# Editing a minibinder against a phage Mu protein F-like protein

The starting design is a 63-residue, three-helix minibinder that lies across a largely helical surface of its target, a phage Mu protein F-like protein from Clostridium. No assay was run, so every structure and effect on binding described here is a model's prediction.

Target (possibly a single domain): MNNEYLKLVYEALSKKIKLTESNSKALRKLYEEVAEELIKQAEKSKGFNKAWLNDYSKVVKNRLKELENNMYFLNKEAIDASSYIAAAIQSNFFQHIGEKFKLDIPKDILRAIYTVPEDVVLKLLSGGLYKDGKGLNERIWSLINKMDKDINYILAKGIVGNKPYLDIIKDLEKYVEPNAKKPWDWRIVYPGVNKQVDYNAQRLLRTALNHAFYLSSMESNKRNPYVESIHWELSSQHYERQVKRFGRDECDDYTEQNRYALGQGNFPKDEVPIPHPQCLCTQYGVVSKSMEDIGKELGDWLAGGSNKMLDEWYASIV

Starting binder: NELKKEVKELKKKYKKFKDFLAKNKNNDKIFEKNYWKLFKLYRKAVKKAKKTGKSDEFYKELR

Structure prediction before any mutation:
């Protein structure tokens, strides 16, 4: 395994992890801000009845529309960044070769890698990669619509049940505040609203970032002739989160197989399985040639030397 | 017109950042700083659009 290539892989994975964590925190903050606003507006009321609820529902819809738009932008830019971080493995590899061996890397190579994230982002945003055809807009709208319905459900139930005004506000807070703890009887009183309010939004963010990274990695690996195969590596948390609780899954088979005679866990570049939802595993390129061999081969080719593999590769990236 | 110009400038900064991601090697600190700086600029533009009652127009132009 080429250690300098592998270092670039781990650097990109580290960036993706940090991007996921920081975006998760930013997403939580968006929910906290909406919660604070909704609670403040509810606390200003001096009564609670159907007329109040009708007026307050307009406040809820406006604040949730703001949340919807902020979530869309946060997710879209995170998908963009995740896609570019993944493709950057290959562009950084060629730039590193150029720096190390004093070679002028053709701009066409870097440009071909650069176009990969644009296509990946379009497919994720439109929903073209998913069987249900739902894009980012539809997925976020669904989360917001459920939150709107849950808020209205909690408030309406409290009003009909003649709960004291302040107790209705406390129930609203326990739902809309992502950090709030729900009492033991919450799921009995309010069935279907037991999860943290941002739970599914956090799941969407992590899944979208993982898919963006995966797809951009797979496509950009095809545009690097020195990537021979793709390695499937289990998460360090795979045993604790999957095997211990639910048994082995397809990821265990993928990391153990050698049916292509490429080494344990390795796939041809065009045969890599799509990760299942919530998959924590990583898929990365395998480069066996040393930097010295690559530098000589690429340098000779750039100086006018004949090389069938590089000629075919360069023609294919146009 | 002022709103359209503001959105256009924001989109331009994001495009420059994407170009930066594609071309630059191993600069985690500049990545994180620029990524979140741009998000903060977005949030300021949203707040301005909200204060002037132009949120719907802002998002229509942004998307």
């Amino acid at each position: 395994m080429n250690n300098e290539y592998l270092k670039l892989v781990y650097e990109a994975l580290s960036k993706k992890i940090k991007l996921t964590e920081s975006n998760s925190k930013a997403l939580r903050k968006l929910y906290e801000e909406v919660a604070e606003e909704l609670i403040k507006q509810a606390e200003k009321s001096k009564g609670f009845n159907k007329a109040w609820l009708n007026d307050y529902s307009k406040v809820v819809k406006n604040r949730l529309k703001e949340l919807e738009n902020n979530m869309y932008f946060l997710n879209k830019e995170a998908i963009d960044a995740s896609s570019y971080i993944a493709a950057a493995i290959q562009s950084n590899f060629f730039q590193h070769i150029g720096e190390k061996f004093k070679l002028d890397i053709p701009k066409d190579i870097l440009r071909a890698i650069y176009t990969v994230p644009e296509d990946v982002v379009l497919k994720l945003l439109s929903g073209g990669l998913y069987k249900d055809g739902k894009g980012l807009n539809e997925r976020i709208w669904s989360l917001i619509n459920k939150m709107d319905k849950d808020i209205n459900y909690i408030l309406a139930k409290g009003i009909v049940g003649n709960k004291p005004y302040l107790d209705i506000i406390k129930d609203l807070e326990k739902y809309v505040e992502p950090n709030a703890k729900k009492p033991w009887d919450w799921r009995i009183v309010y069935p279907g609203v037991n999860k943290q309010v941002d739970y599914n939004a956090q799941r969407l963010l992590r899944t979208a970032l993982n898919h963006a990274f995966y797809l951009s990695s797979m496509e950009s690996n095809k545009r690097n002739p020195y990537v021979e195969s793709i390695h499937w590596e289990l998460s360090s948390q795979h045993y604790e989160r999957q095997v211990k609780r639910f048994g082995r899954d397809e990821c265990d088979d993928y990391t153990e197989q050698n049916r292509y005679a490429l080494g344990q866990g390795n796939f041809p570049k065009d045969e890599v399985p799509i990760p299942h939802p919530q998959c924590l595993c990583t898929q990365y390129g395998v480069v066996s040639k040393s930097m010295e061999d690559i530098g000589k081969e690429l340098g000779d080719w750039l100086a006018g030397g004949s090389n069938k593999m590089l000629d075919e590769w360069y023609a294919s990236i146009v | 017109n002022e709103l359209k110009k503001e959105v256009k400038e924001l989109k331009k900064k994001y495009k420059k950042f994407k170009d930066f991601l594609a071309k630059n090697k191993n600069n985690d600190k500049i990545f994180e700083k620029n990524y979140w700086k741009l998000f903060k600029l977005y949030r300021k533009a949203v707040k301005k659009a909200k204060k002037t009652g132009k949120s719907d127009e802002f998002y229509k132009e942004l998307r």

The binder's first helix runs along the target's F73, E77, D80 and Y84. Its second sets aromatic side chains against target residues including L19, N23, N70 and F73, and its third touches the target's N69 and F73. Each variant is compared with the baseline, the best design so far.

## S55L

Does S55L bring about stronger predicted binding than the starting design's? Yes, stronger binding is predicted. S55, in the binder's third helix, has no steady target contact, whereas leucine packs on the target's E66, probably against its nonpolar stem. The pose also shifts: binder L21 trades the target's A81 and Y84 for I85 and a backbone hydrogen bond to K15. The gain may therefore extend beyond the edited site. This variant becomes the baseline.

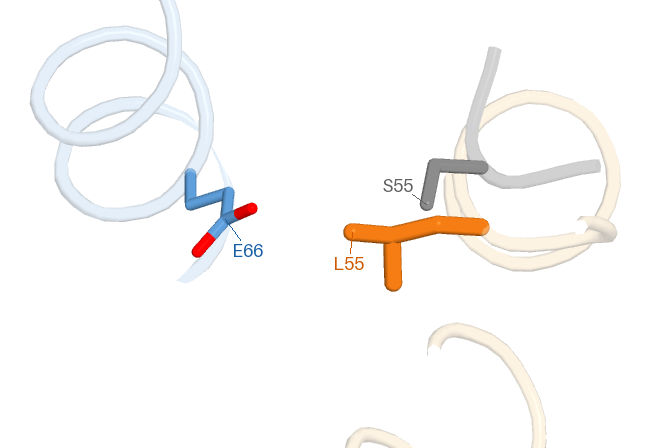
S55L beside the target's E66, with the old side chain gray, the new one orange and target residues blue. Throughout, dashed lines are the polar contacts of just the one model drawn; the description keeps to bonds found in a majority of the models.

## A22T

Does A22T leave predicted binding better or worse than the baseline's? Neither; it looks about equal. In the first helix, A22 packs on the target's Y84 and hydrogen-bonds to N92 through the backbone. Threonine keeps both, adding packing on the target's A88 and a hydrogen bond to Y114. These additions bring no evident benefit, and alanine stays.

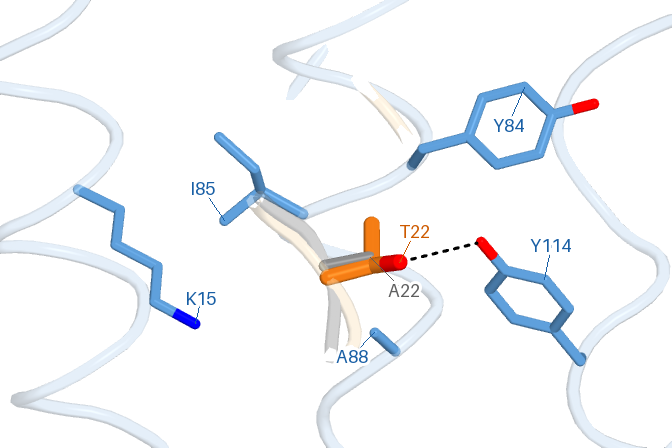
A22T with the target's K15, Y84, I85, A88 and Y114.

## Y42V

Where does Y42V land relative to the baseline? Far below it in predicted binding. Y42, in the second helix, packs on the target's N70 and F73 and hydrogen-bonds to N70. With valine, the model cannot place the binder reliably. Valine lacks the ring, the reach and the hydroxyl, and any of these losses could matter.

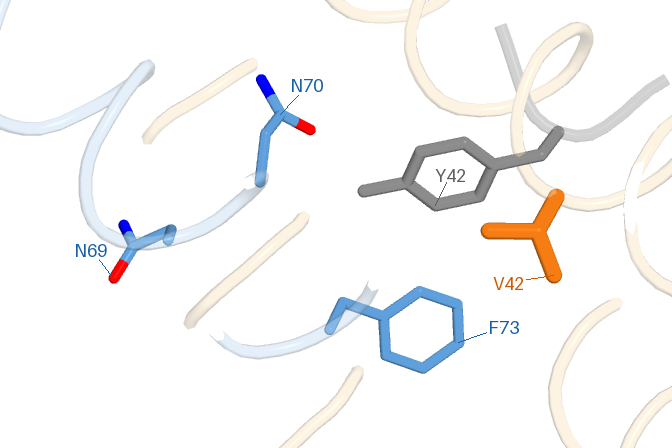
Y42V with the target's N69, N70 and F73.

## K50P

Should the K50P variant bind the target worse than the baseline? Yes, it is predicted to bind far worse. Late in the second helix, K50 packs on the target's E66 and forms a salt bridge with it, despite the like-charged target R63 nearby. The proline variant has no dependable bound arrangement. Proline removes the charge and a backbone hydrogen-bond donor, so it may also distort the helix.

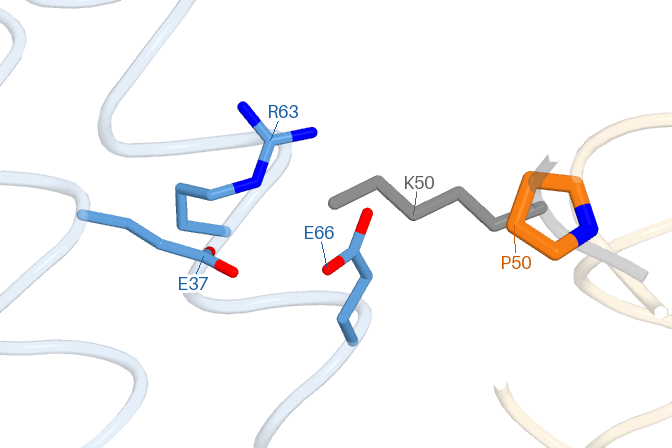
K50P near the target's E37, R63 and E66, with the variant overlaid on the earlier pose.

## D28K

With D28K in the binder, would the complex be more or less stable? Much less stable, the model predicts. D28, early in the second helix, forms a salt bridge with the target's K18. Lysine instead lies against the target's N92 and Y114, hydrogen-bonding to N92 and Q95, in a shifted pose that costs the first helix its contacts with the target's E77 and D80. Turning an attraction into a repulsion plausibly drives the move.

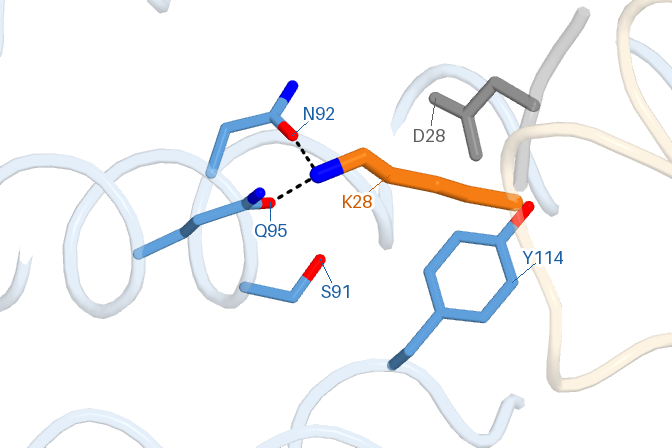
D28K with the target's S91, N92, Q95 and Y114, the old binder overlaid on the new pose.

## N26H

What happens to binding in the N26H variant? It is expected to go down. N26, in the loop after the first helix, hydrogen-bonds to the target's S14 and packs on K15. Histidine keeps only the packing, and the pose shifts, breaking the backbone hydrogen bonds at binder L21 and A22. The smaller amide may be better shaped to anchor this loop.

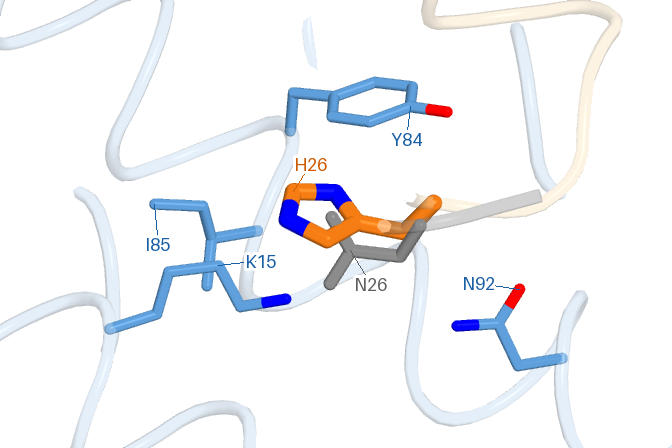
N26H with the target's K15, Y84, I85 and N92, the old binder overlaid on the new pose.

## K50H

Does K50H strengthen predicted binding over the baseline? No, predicted binding weakens. Histidine packs on the target's R63 and E66 and hydrogen-bonds to E66, but lysine's salt bridge is gone and the pose shifts. Since histidine is mostly uncharged, both edits at this position are consistent with E66 preferring a positive partner.

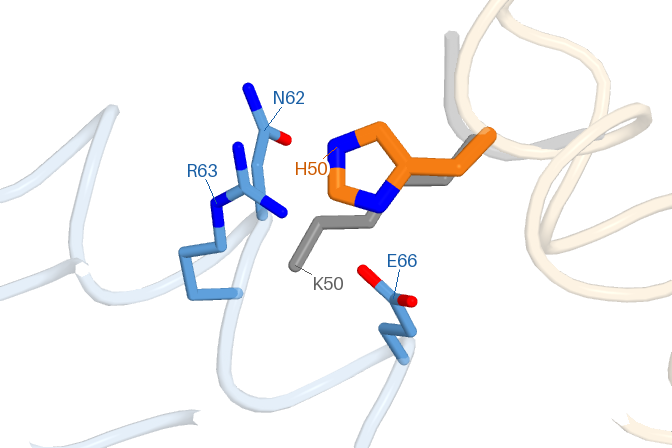
K50H with the target's N62, R63 and E66, the old binder overlaid on the new pose.

## L21Q

Is L21Q expected to bind better or worse than the baseline? Far worse, by the prediction. In the first helix, L21 packs on the target's K15 and I85, with a backbone hydrogen bond to K15. Glutamine makes no lasting contact, and neighboring binder residues A22 and N24 lose backbone hydrogen bonds as the pose moves. A polar amide probably suits the greasy surface of I85 poorly.

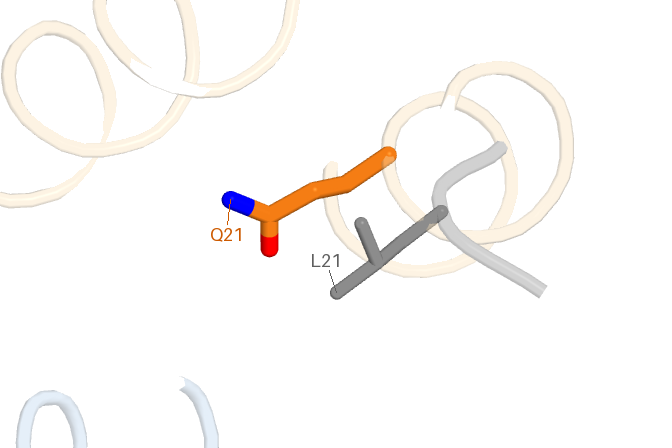
L21Q, with the old binder overlaid on the new pose and no target residue near enough to draw.

## F31Q

Where does the F31Q variant fall against the baseline? Below it in modelled binding. F31, in the second helix, covers the target's K18, L19 and S22. Glutamine ends up against the target's Y84 in a shifted pose, while the first helix loses contact with the target's E77 and D80. The broad nonpolar ring likely helps seat the binder.

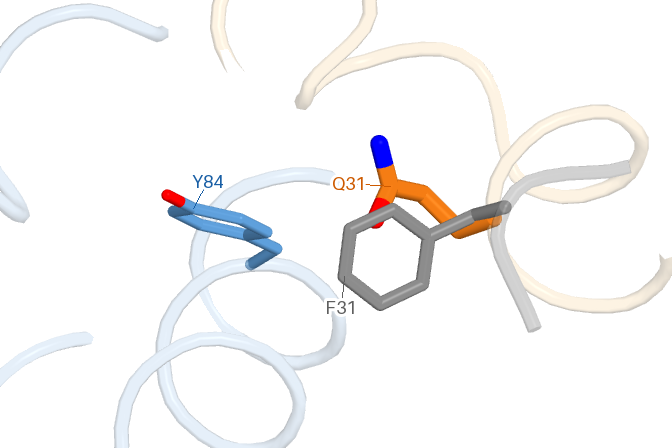
F31Q beside the target's Y84, the old binder overlaid on the new pose.

## R63S

Should R63S be expected to bind worse than the baseline? Yes, far worse in the prediction. The binder's terminal R63 hydrogen-bonds to the target's N69 and N137 and packs on Y72. Serine holds none of these contacts, presumably because it is too short to reach.

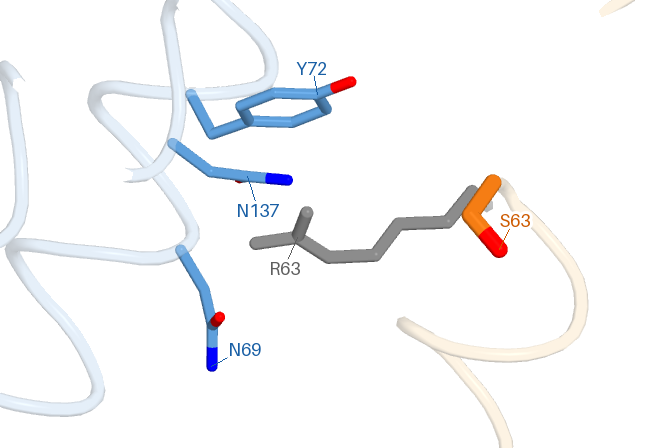
R63S with the target's N69, Y72 and N137.

## L55V

If L55V went into the binder, would the complex be more or less stable? It is computed to be much less stable. Leucine's packing on the target's E66 disappears with valine, and the pose shifts, costing first-helix contacts with the target's E77, D80 and Y84. Neither serine nor valine holds on to E66, which suggests that length matters here and nonpolar character alone is not enough.

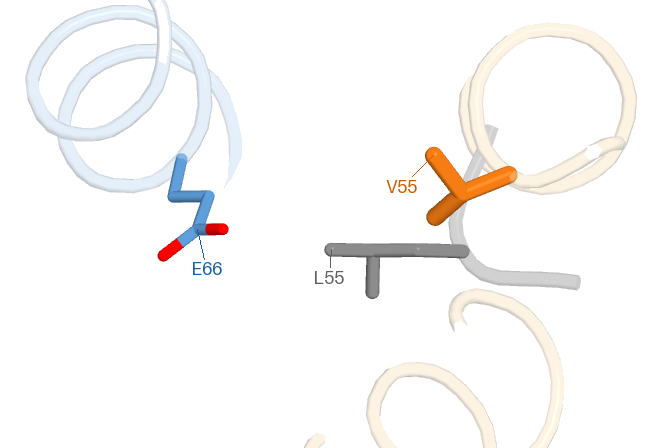
L55V beside the target's E66.

## F39Q

What happens to binding with F39Q? It is predicted to drop sharply. Midway along the second helix, F39 packs on the target's A26 and L30. Glutamine only grazes the target's F73, L74 and E77, and binder W36 and R43 lose packing on the target's K29 and L30, respectively. This nonpolar patch appears to need a large hydrophobic partner.

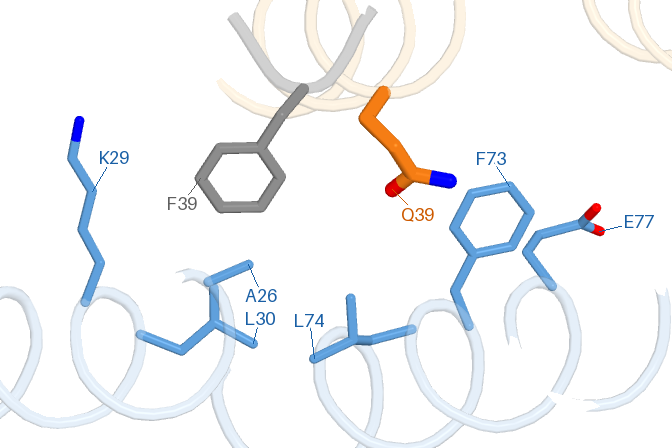
F39Q with the target's A26, K29, L30, F73, L74 and E77.

## L21I

Does L21I give stronger predicted binding than the baseline? No, predicted binding weakens greatly. Isoleucine packs on the target's A81 and I85 but gives up leucine's packing and backbone hydrogen bond with K15. Binder N24 loses its bond to that lysine too. Glutamine and isoleucine both forfeit these contacts, so leucine's shape seems to count as well as its hydrophobicity.

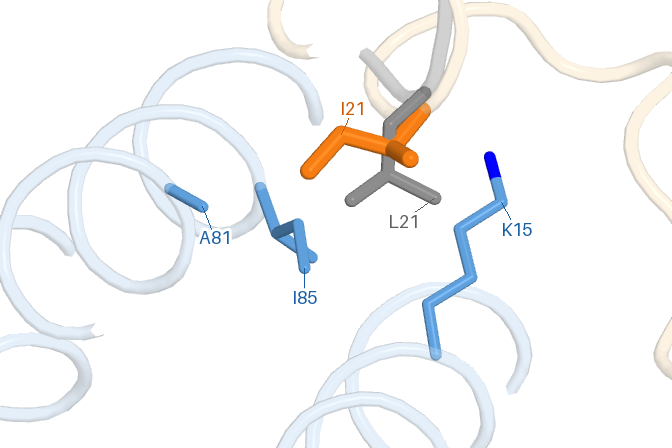
L21I with the target's K15, A81 and I85.

## K18L

Does K18L leave the binder holding the target better or worse than the baseline? Better, the model predicts. The binder's K18, in the first helix, packs on the target's D80, A81 and Y84 and forms a salt bridge with D80. Leucine keeps the packing without the bridge. Nearby, binder D19 gains a hydrogen bond to the target's Y114, and binder A22 gains contacts with the target's K15 and I85. A nonpolar side chain may settle against A81 and Y84 more easily than a charge that prefers water. The new baseline is S55L/K18L.

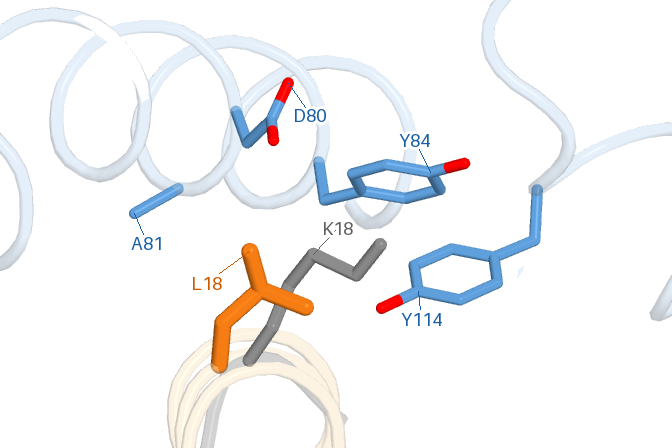
K18L with the target's D80, A81, Y84 and Y114.

## Y35F

Where does Y35F land relative to the baseline? On par in predicted binding. Y35, in the second helix, packs on the target's S22, N23 and A26 and hydrogen-bonds to N23. Phenylalanine keeps the packing and loses the bond, while binder E32 gains one to the target's S22. The hydroxyl looks dispensable, but tyrosine stays.

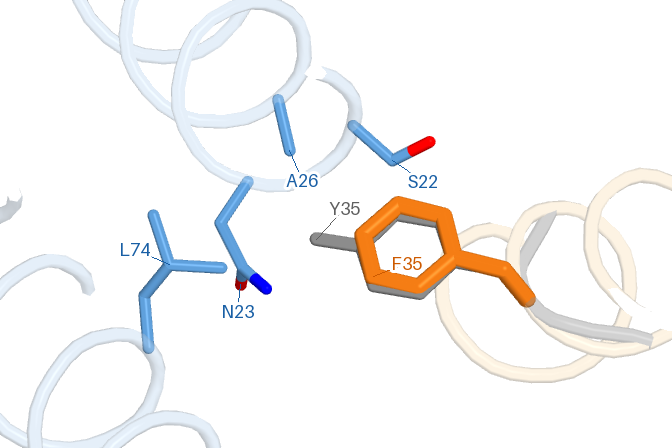
Y35F with the target's S22, N23, A26 and L74.

## N34L

Should the N34L variant bind worse than the baseline? No, it is predicted to bind about the same. Neither asparagine nor leucine at this second-helix position makes a steady target contact, which probably explains the indifference. The edit is not carried forward.

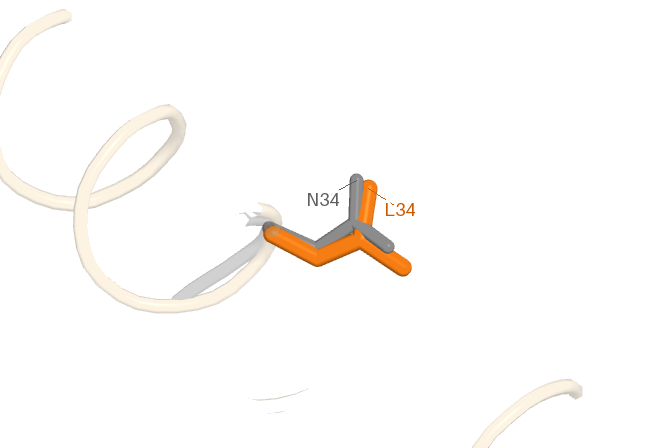
N34L, with no target residue near enough to draw.

## The best design

The best design is S55L/K18L. It has a confidently modelled interface and is predicted to bind far better than the starting design.

Its sequence: NELKKEVKELKKKYKKFLDFLAKNKNNDKIFEKNYWKLFKLYRKAVKKAKKTGKLDEFYKELR

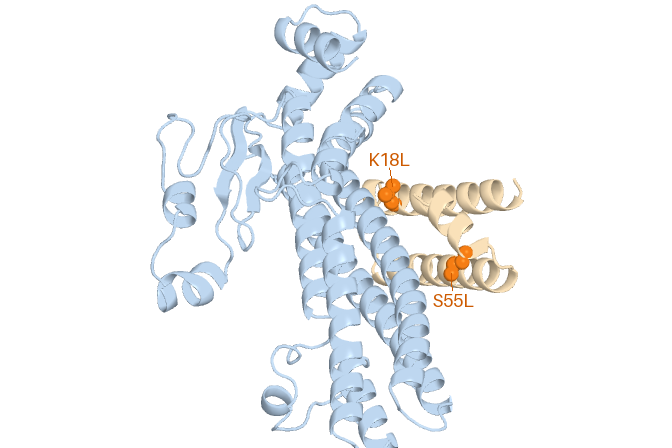
The final complex, with the target pale blue, the binder pale orange and the changed side chains as orange spheres.

## What this target wants from a binder

The predictions favor nonpolar side chains of the right shape and reach. These are leucine at binder position 18 against the target's A81 and Y84, at 21 against K15 and I85, and at 55 against E66. They also favor aromatic rings along the second helix: binder F31 over the target's L19, F39 over A26 and L30, and Y42 by N70 and F73. Tyrosine and phenylalanine serve about equally at binder position 35.

Among polar residues, the predictions favor binder K50 opposite the target's E66 and binder N26 beside the target's S14. Binder D28 and R63 also appear worth keeping, although neither is among the final model's steady contacts.

The edits predicted to harm binding show what to avoid in the binder: glutamine at 21, 31 or 39, isoleucine at 21, short side chains at 42, 55 or 63, lysine at 28, histidine at 26 or 50, and proline at 50. Extra contacts at 22 and extra hydrophobicity at 34 bring no predicted gain.